Substitutions in a minibinder against a Nocardia death-on-curing toxin

The target is a type II toxin-antitoxin system death-on-curing family toxin from Nocardia.

Target sequence: MTEYLTVGDLLKVNAAVLGAEWPAIRDAGLVAAAAARPAATVFGEDAYPDLAGKVAAMMHSLVRSHPFLDGNKRTGWVAARLLARLNDHTIALTENEAFDLVVELAAVDTEVPALAKRLKVEPIT

Starting binder sequence: MNPGLTRAEQILLEFFTNPEFADVRYDVLRLSVSDEFEKLADSGLGEEEKKKIVRKLKSAEKIPFLGSDEERQELIDALVENYVERQRQ

The two are predicted to dock like this:
Amino acid sequence: MTEYLTVGDLLKVNAAVLGAEWPAIRDAGLVAAAAARPAATVFGEDAYPDLAGKVAAMMHSLVRSHPFLDGNKRTGWVAARLLARLNDHTIALTENEAFDLVVELAAVDTEVPALAKRLKVEPIT
Amino acid sequence: MNPGLTRAEQILLEFFTNPEFADVRYDVLRLSVSDEFEKLADSGLGEEEKKKIVRKLKSAEKIPFLGSDEERQELIDALVENYVERQRQ
Repeated sequence: MTEYLTVGDLLKVNAAVLGAEWPAIRDAGLVAAAAARPAATVFGEDAYPDLAGKVAAMMHSLVRSHPFLDGNKRTGWVAARLLARLNDHTIALTENEAFDLVVELAAVDTEVPALAKRLKVEPIT
Repeated sequence: MNPGLTRAEQILLEFFTNPEFADVRYDVLRLSVSDEFEKLADSGLGEEEKKKIVRKLKSAEKIPFLGSDEERQELIDALVENYVERQRQ
């Protein structure tokens, strides 16, 4: 059964990547939307039936919708790592691949299915 | 105090304290460099901008690092130079 991150979890991720005591919230509704996206359903079916799609959808929202005043790229990346790890998976990218993927996502919209493929979400062995 | 940590909270703590996850901290530092330069978009990529960003990252982000504090500070210097070099390409 998939475990999900809460709004509170995303707030803590933002605070952590900023090295700050408090998150830099710009739009709390957008934080909530990002937290809810992995579990979204369409006609009672998961909109993102596999973990890679779930991780990609949340990361896409965090990086693209700018829910925070600062650290949206960092928050998106660490939250992606966190959601994968919470479900016994890893993101099997090199450091350059990870950096380029996050920066490119921030600059040019990438569809969630393509992002999911690039993330290489894999079971921890 | 007696706080229970959720599993998500425990993993997040490990990302920033456990040597096994030093790569998470590396990724955050590298993205921090990108973000700090974006905040100074009108200022360019000169020596003064690099010094400001290095100073800010060395003082504001005390993320535990696997190596010594000196090694962390050297990494920040290297990441700032690498960012500037990649932007020139």

All structures and binding outcomes described here are computed predictions, not measurements.

1. What happens when the starting binder changes loop leucine 66 to aspartate and helix 4 aspartate 77 to alanine? Result: The mutant is predicted to bind better and becomes the current lead. Neither position has a steady target contact before or after. Elsewhere, binder Leu31 now rests against target Lys73, and binder Ile63 against target Val17. The benefit may therefore be indirect, and cannot be assigned to either substitution alone.

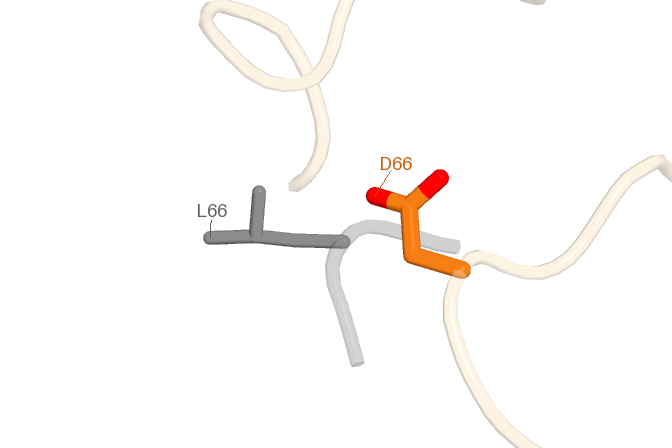
Binder leucine 66 to aspartate, with the old side chain gray and the new one orange; target residues, blue in close-ups, are too distant to appear. Each close-up shows one of several predicted models, with close polar atoms joined by dashes; the discussion ignores those that don't recur across predictions.

2. How does the binder respond to changing lysine 39 to valine in helix 2 and isoleucine 63 to valine in a loop? Result: It ranks about the same, so the current lead stays. Binder Val39 gives up the lysine's salt bridge to target Asp70, while Val63, though smaller than isoleucine, still reaches target Val17. That salt bridge appears to contribute little.

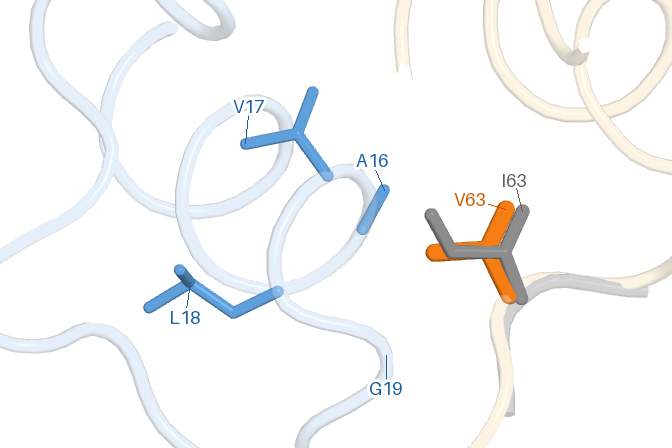
Binder isoleucine 63 to valine, beside target Ala16, Val17, Leu18 and Gly19.

3. What follows from changing leucine 12 to glutamate in helix 1 and serine 34 to tryptophan in helix 2? Result: The mutant is predicted to bind far worse and is dropped. Binder Leu12 lies against target Lys12 and Val13; glutamate forms a salt bridge with the lysine but loses the valine. Binder Trp34 keeps the serine's contact with target Phe99 and adds Val103. Other helix 1 contacts disappear, including binder Glu9's salt bridge to target Lys12. A charge in a partly nonpolar site, the tryptophan's bulk, or both may disturb the fit.

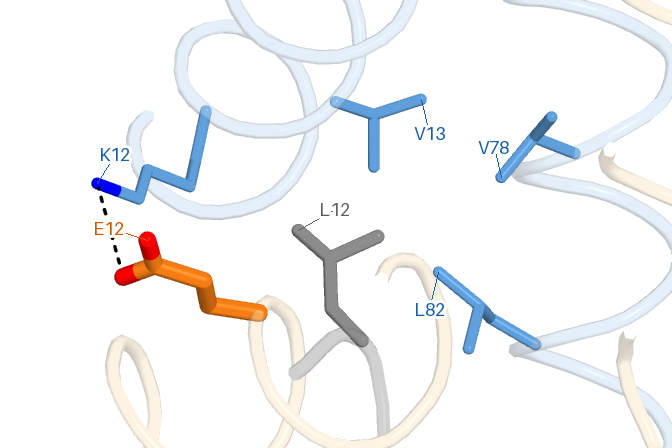
Binder leucine 12 to glutamate, with target Lys12, Val13, Val78 and Leu82.

4. What is the effect of changing serine 34 to alanine in helix 2 and glutamate 61 to glutamine in a loop? Result: The pair is predicted to improve binding and is carried forward. Binder Ala34 meets target Phe99 as serine did, while Gln61 loses the glutamate's contact with target Gly19. Alanine favors helices and its methyl group suits an aromatic neighbor, a plausible explanation, although removing the charge at position 61 could also matter.

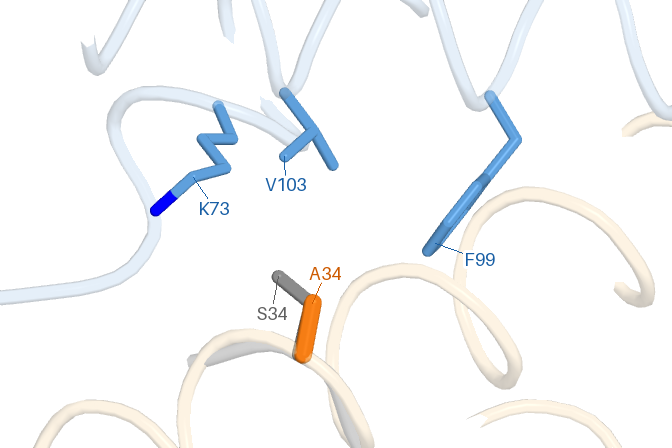
Binder serine 34 to alanine, near target Lys73, Phe99 and Val103.

5. How does a mutant fare that changes isoleucine 11 to leucine in helix 1, plus arginine 30 to glutamine and alanine 34 to leucine in helix 2? Result: It ranks far worse than the current lead. Binder Leu11 still touches target Leu82, Arg85 and Leu86. Binder positions 30 and 34 stay against target Phe99, but the arginine's hydrogen bond to target Asn96 is gone. Binder Leu31 also loses target Lys73 and Trp77, and binder Phe15 loses target Arg85. As in mutant 3, a larger residue at 34 may crowd the interface, though neither mutant isolates it.

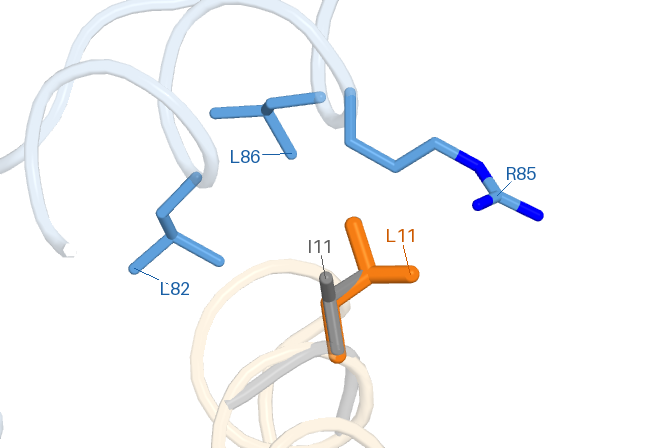
Binder isoleucine 11 to leucine, with target Leu82, Arg85 and Leu86.

6. What if arginine 30 to glutamine is paired instead with serine 32 to lysine, also in helix 2? Result: These substitutions are predicted to impair binding and are not kept. Binder Gln30 again retains target Phe99 without the hydrogen bond to Asn96. Binder Lys32 touches target Arg74 as serine did, but puts positive charges side by side. The missing bond and the repulsion are both reasonable suspects.

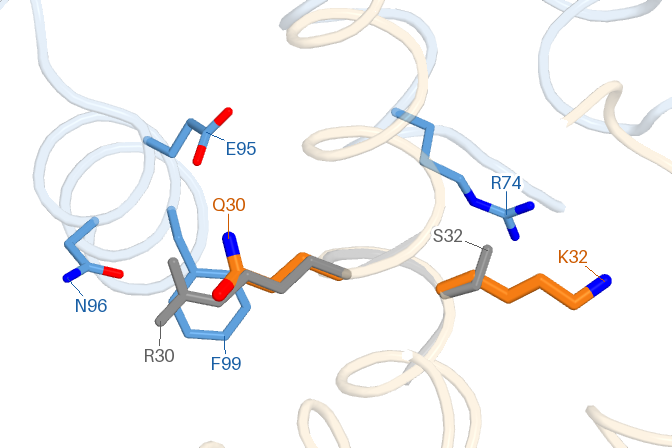
Binder arginine 30 to glutamine and serine 32 to lysine, with target Arg74, Glu95, Asn96 and Phe99.

7. What comes of changing phenylalanine 15 to glutamine in helix 1, phenylalanine 21 to glutamate in the following loop, and glutamate 38 to tryptophan in helix 2? Result: Predicted binding is far worse, and the current lead stands. Binder Phe15 spans target Val78, Arg81, Leu82 and Arg85, whereas glutamine only grazes Val78 and Arg81. Binder Glu21 replaces ring contact with a salt bridge to target Arg85, and binder Trp38 trades a salt bridge to target Lys73 for packing against Lys73 and Ala107. Losing the broad nonpolar surface of Phe15 is a likely contributor, though not a proven one.

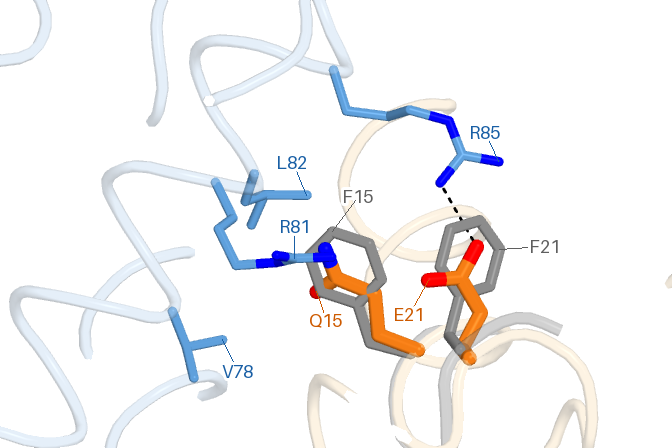
Binder phenylalanine 15 to glutamine and phenylalanine 21 to glutamate, with target Val78, Arg81, Leu82 and Arg85.

8. Where does the binder rank after changing loop threonine 6 to isoleucine and helix 2 lysine 39 to arginine? Result: It is about level with the current lead, which is retained. Binder Thr6 only brushes target Asp9, and isoleucine makes no lasting contact. Binder Arg39 preserves the salt bridge to target Asp70 but sits near the like charge of target Arg74. Together with mutant 2, this suggests that position 39 is tolerant.

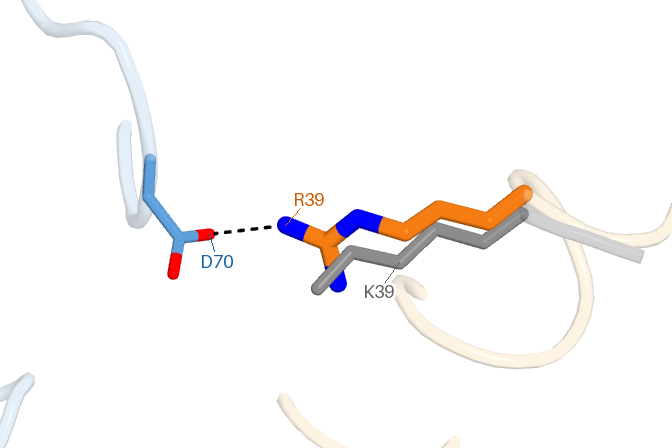
Binder lysine 39 to arginine, beside target Asp70.

9. What happens on changing lysine 50 to glutamine and lysine 58 to leucine in helix 3, with leucine 79 to alanine in helix 4? Result: The mutant ranks better and takes over as the current lead. None of these positions steadily touches the target in either form. Elsewhere, binder Pro64 settles against target Ala16 and Gly19, and binder Asn82 gains a hydrogen bond to target Asn96. Some packing is lost, including binder Leu12 with target Leu82 and binder Phe16 with target Val17. The binder may sit differently, but the contacts do not reveal which substitution helps.

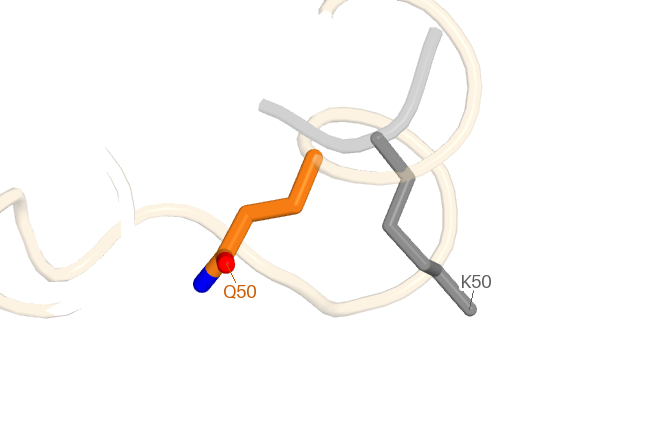
Binder lysine 50 to glutamine, with the old binder overlaid on the new pose and no target residue close enough to draw.

10. How does changing phenylalanine 16 to methionine in helix 1 and lysine 62 to isoleucine in a loop affect the design? Result: Predicted binding is essentially unchanged, and neither substitution is kept. Binder Met16 preserves contact with target Ala16, and binder position 62 remains marginal, skimming target Gly19. New hydrogen bonds, such as binder Ser32 to target Arg74, may offset packing lost at binder Phe15 and Pro64.

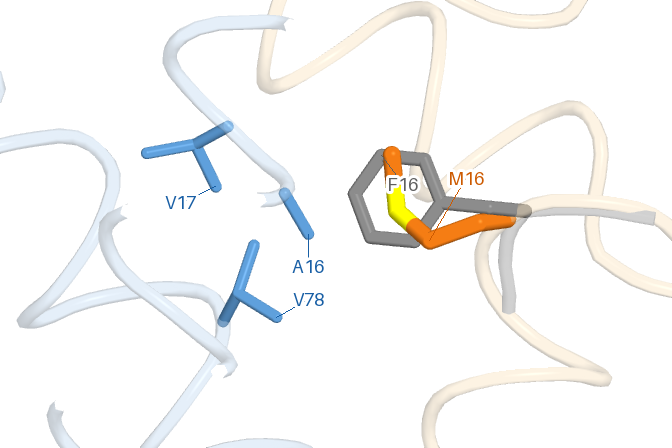
Binder phenylalanine 16 to methionine, with target Ala16, Val17 and Val78.

11. What about loop phenylalanine 21 to tyrosine together with helix 4 asparagine 82 to aspartate? Result: The mutant ranks about the same, leaving the current lead in place. Binder Phe21 leans on target Arg85, whereas tyrosine only lightly meets Arg81 and Arg85. Binder Asp82 loses the hydrogen bond to target Asn96. These losses may be minor, or balanced as binder Leu12 and Phe16 regain target Leu82 and Val17, respectively.

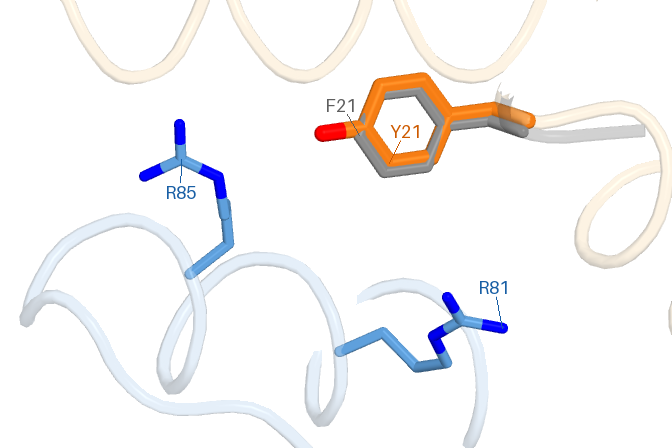
Binder phenylalanine 21 to tyrosine, near target Arg81 and Arg85.

12. What is the outcome of changing phenylalanine 16 to leucine in helix 1 and serine 32 to valine in helix 2? Result: The mutant is predicted to bind about as well as the current lead and does not replace it. Binder Leu16 maintains contact with target Ala16, and binder Val32 with target Arg74. Given the methionine in mutant 10, position 16 seems to accept nonpolar side chains without a ring.

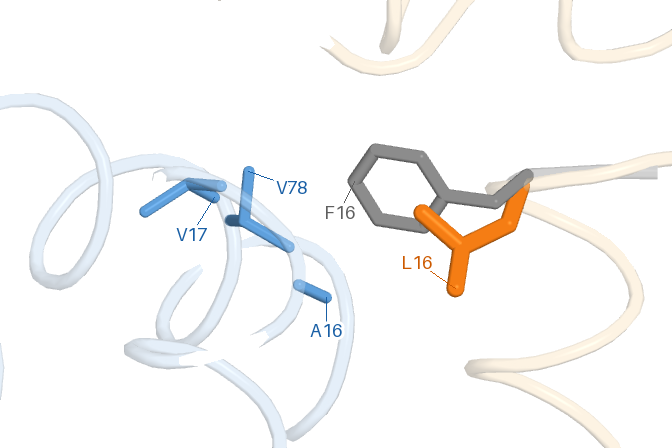
Binder phenylalanine 16 to leucine, with target Ala16, Val17 and Val78.

13. How does the binder fare with helix 1 phenylalanine 15 to methionine, loop phenylalanine 21 to tyrosine and helix 2 leucine 31 to glutamate? Result: The combination is predicted to impair binding greatly and is discarded. Binder Leu31 nestles among target Arg74, Trp77, Phe99 and Val102; glutamate hydrogen-bonds to the Arg74 backbone but loses Trp77 and Val102. Binder Met15 keeps target Arg81 and Leu82 while losing Val78 and Arg85, and binder Tyr21 hydrogen-bonds to target Arg85. Burying a charge at 31 and shrinking the contact surface at 15 could both be costly.

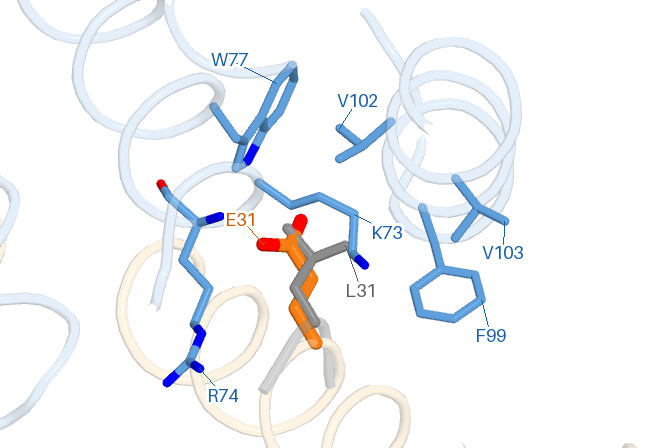
Binder leucine 31 to glutamate, among target Lys73, Arg74, Trp77, Phe99, Val102 and Val103.

14. What if phenylalanine 21 to tyrosine comes with another loop substitution, proline 64 to arginine? Result: The ranking hardly moves, and the current lead remains. Binder Tyr21 again exchanges packing for a hydrogen bond to target Arg85, while binder Arg64 loses the proline's contacts with target Ala16 and Gly19. Tyrosine thus appears tolerated, which points to position 15, position 31 or both as the trouble in mutant 13.

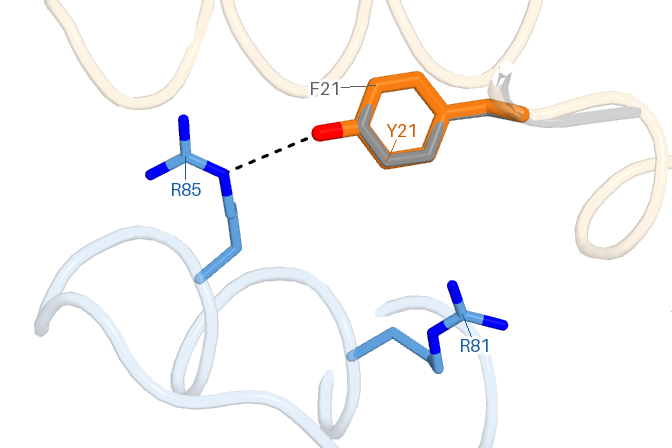
Binder phenylalanine 21 to tyrosine, alongside target Arg81 and Arg85.

15. What follows from changing arginine 7 to glutamine in helix 1 and aspartate 23 to asparagine in helix 2? Result: No clear change in binding is predicted, so the pair is not adopted. Binder Gln7 still touches target Leu86, but lacks the arginine's hydrogen bond to that backbone and its salt bridges to target Glu3 and Asp88. Binder Asn23 loses the salt bridge to target Arg81. These charge pairs may add little in competition with water, or renewed packing by binder Leu12 and Phe16 may compensate.

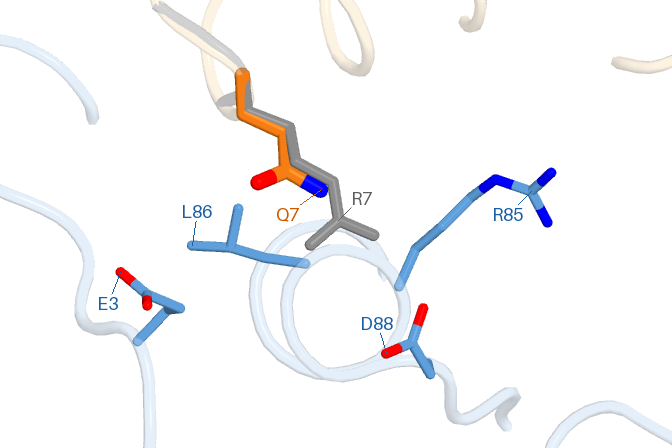
Binder arginine 7 to glutamine, with target Glu3, Arg85, Leu86 and Asp88.

16. What is the effect of changing helix 1 leucine 12 to proline and loop phenylalanine 21 to arginine? Result: The mutant ranks far worse and is set aside. Binder Pro12 loses target Lys12 and Val13 and scarcely reaches Leu82, while binder Glu9 also parts from target Lys12. Binder Arg21 gives up the ring's contact with target Arg85 and brings a like charge near target Arg81. Proline probably distorts helix 1, and repulsion may add to the cost.

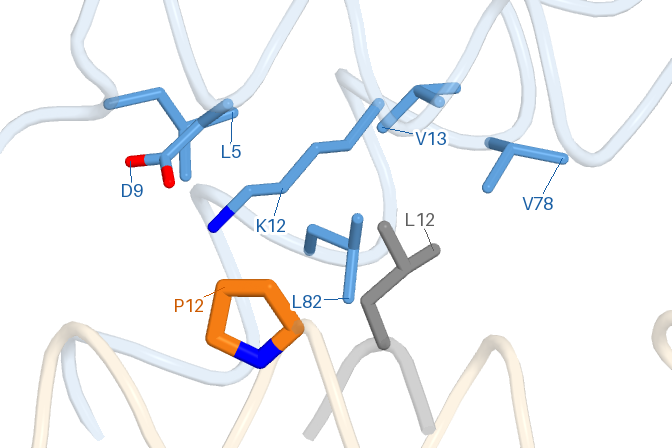
Binder leucine 12 to proline, with target Leu5, Asp9, Lys12, Val13, Val78 and Leu82.

The best design overall is mutant 9, which is predicted to bind far better than the starting binder and has a confidently modelled interface. It accumulates the substitutions of mutants 1, 4 and 9, giving Ala34, Gln50, Leu58, Gln61, Asp66, Ala77 and Ala79.

Final binder sequence: MNPGLTRAEQILLEFFTNPEFADVRYDVLRLSVADEFEKLADSGLGEEEQKKIVRKLLSAQKIPFDGSDEERQELIAAAVENYVERQRQ

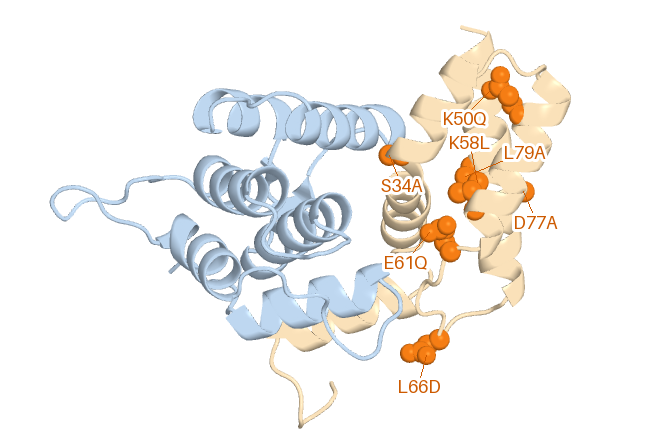
The final complex, with the target pale blue, the binder pale orange and side chains that differ from the start as orange spheres.

Against this target, the predictions favor nonpolar packing from binder helices 1 and 2. Binder Ile11, Leu12 and Phe15 cover the target surface formed by Val13, Val78, Leu82, Leu86 and neighboring arginines. Binder Leu31 fills the site by target Trp77, Phe99 and Val102, with a small Ala34 beside Phe99. Binder Arg30's hydrogen bond to target Asn96 looks worth keeping. Binder Asp27 and Asp35 pair with target Arg81 and Lys73, respectively, though neither is tested by substitution.

The predictions tolerate methionine or leucine at binder position 16, tyrosine at 21 and the loss of salt bridges at 7, 23 and 39. They also reward some changes away from the interface, since Ala34 is the only retained substitution in steady contact with the target. They disfavor mutants with glutamate or proline at binder position 12, no ring at 15, glutamate at 31, bulk at 34, or positive charge at 21 or 32 beside the target's arginines. Each of these preferences is inferred from substitutions made in combination.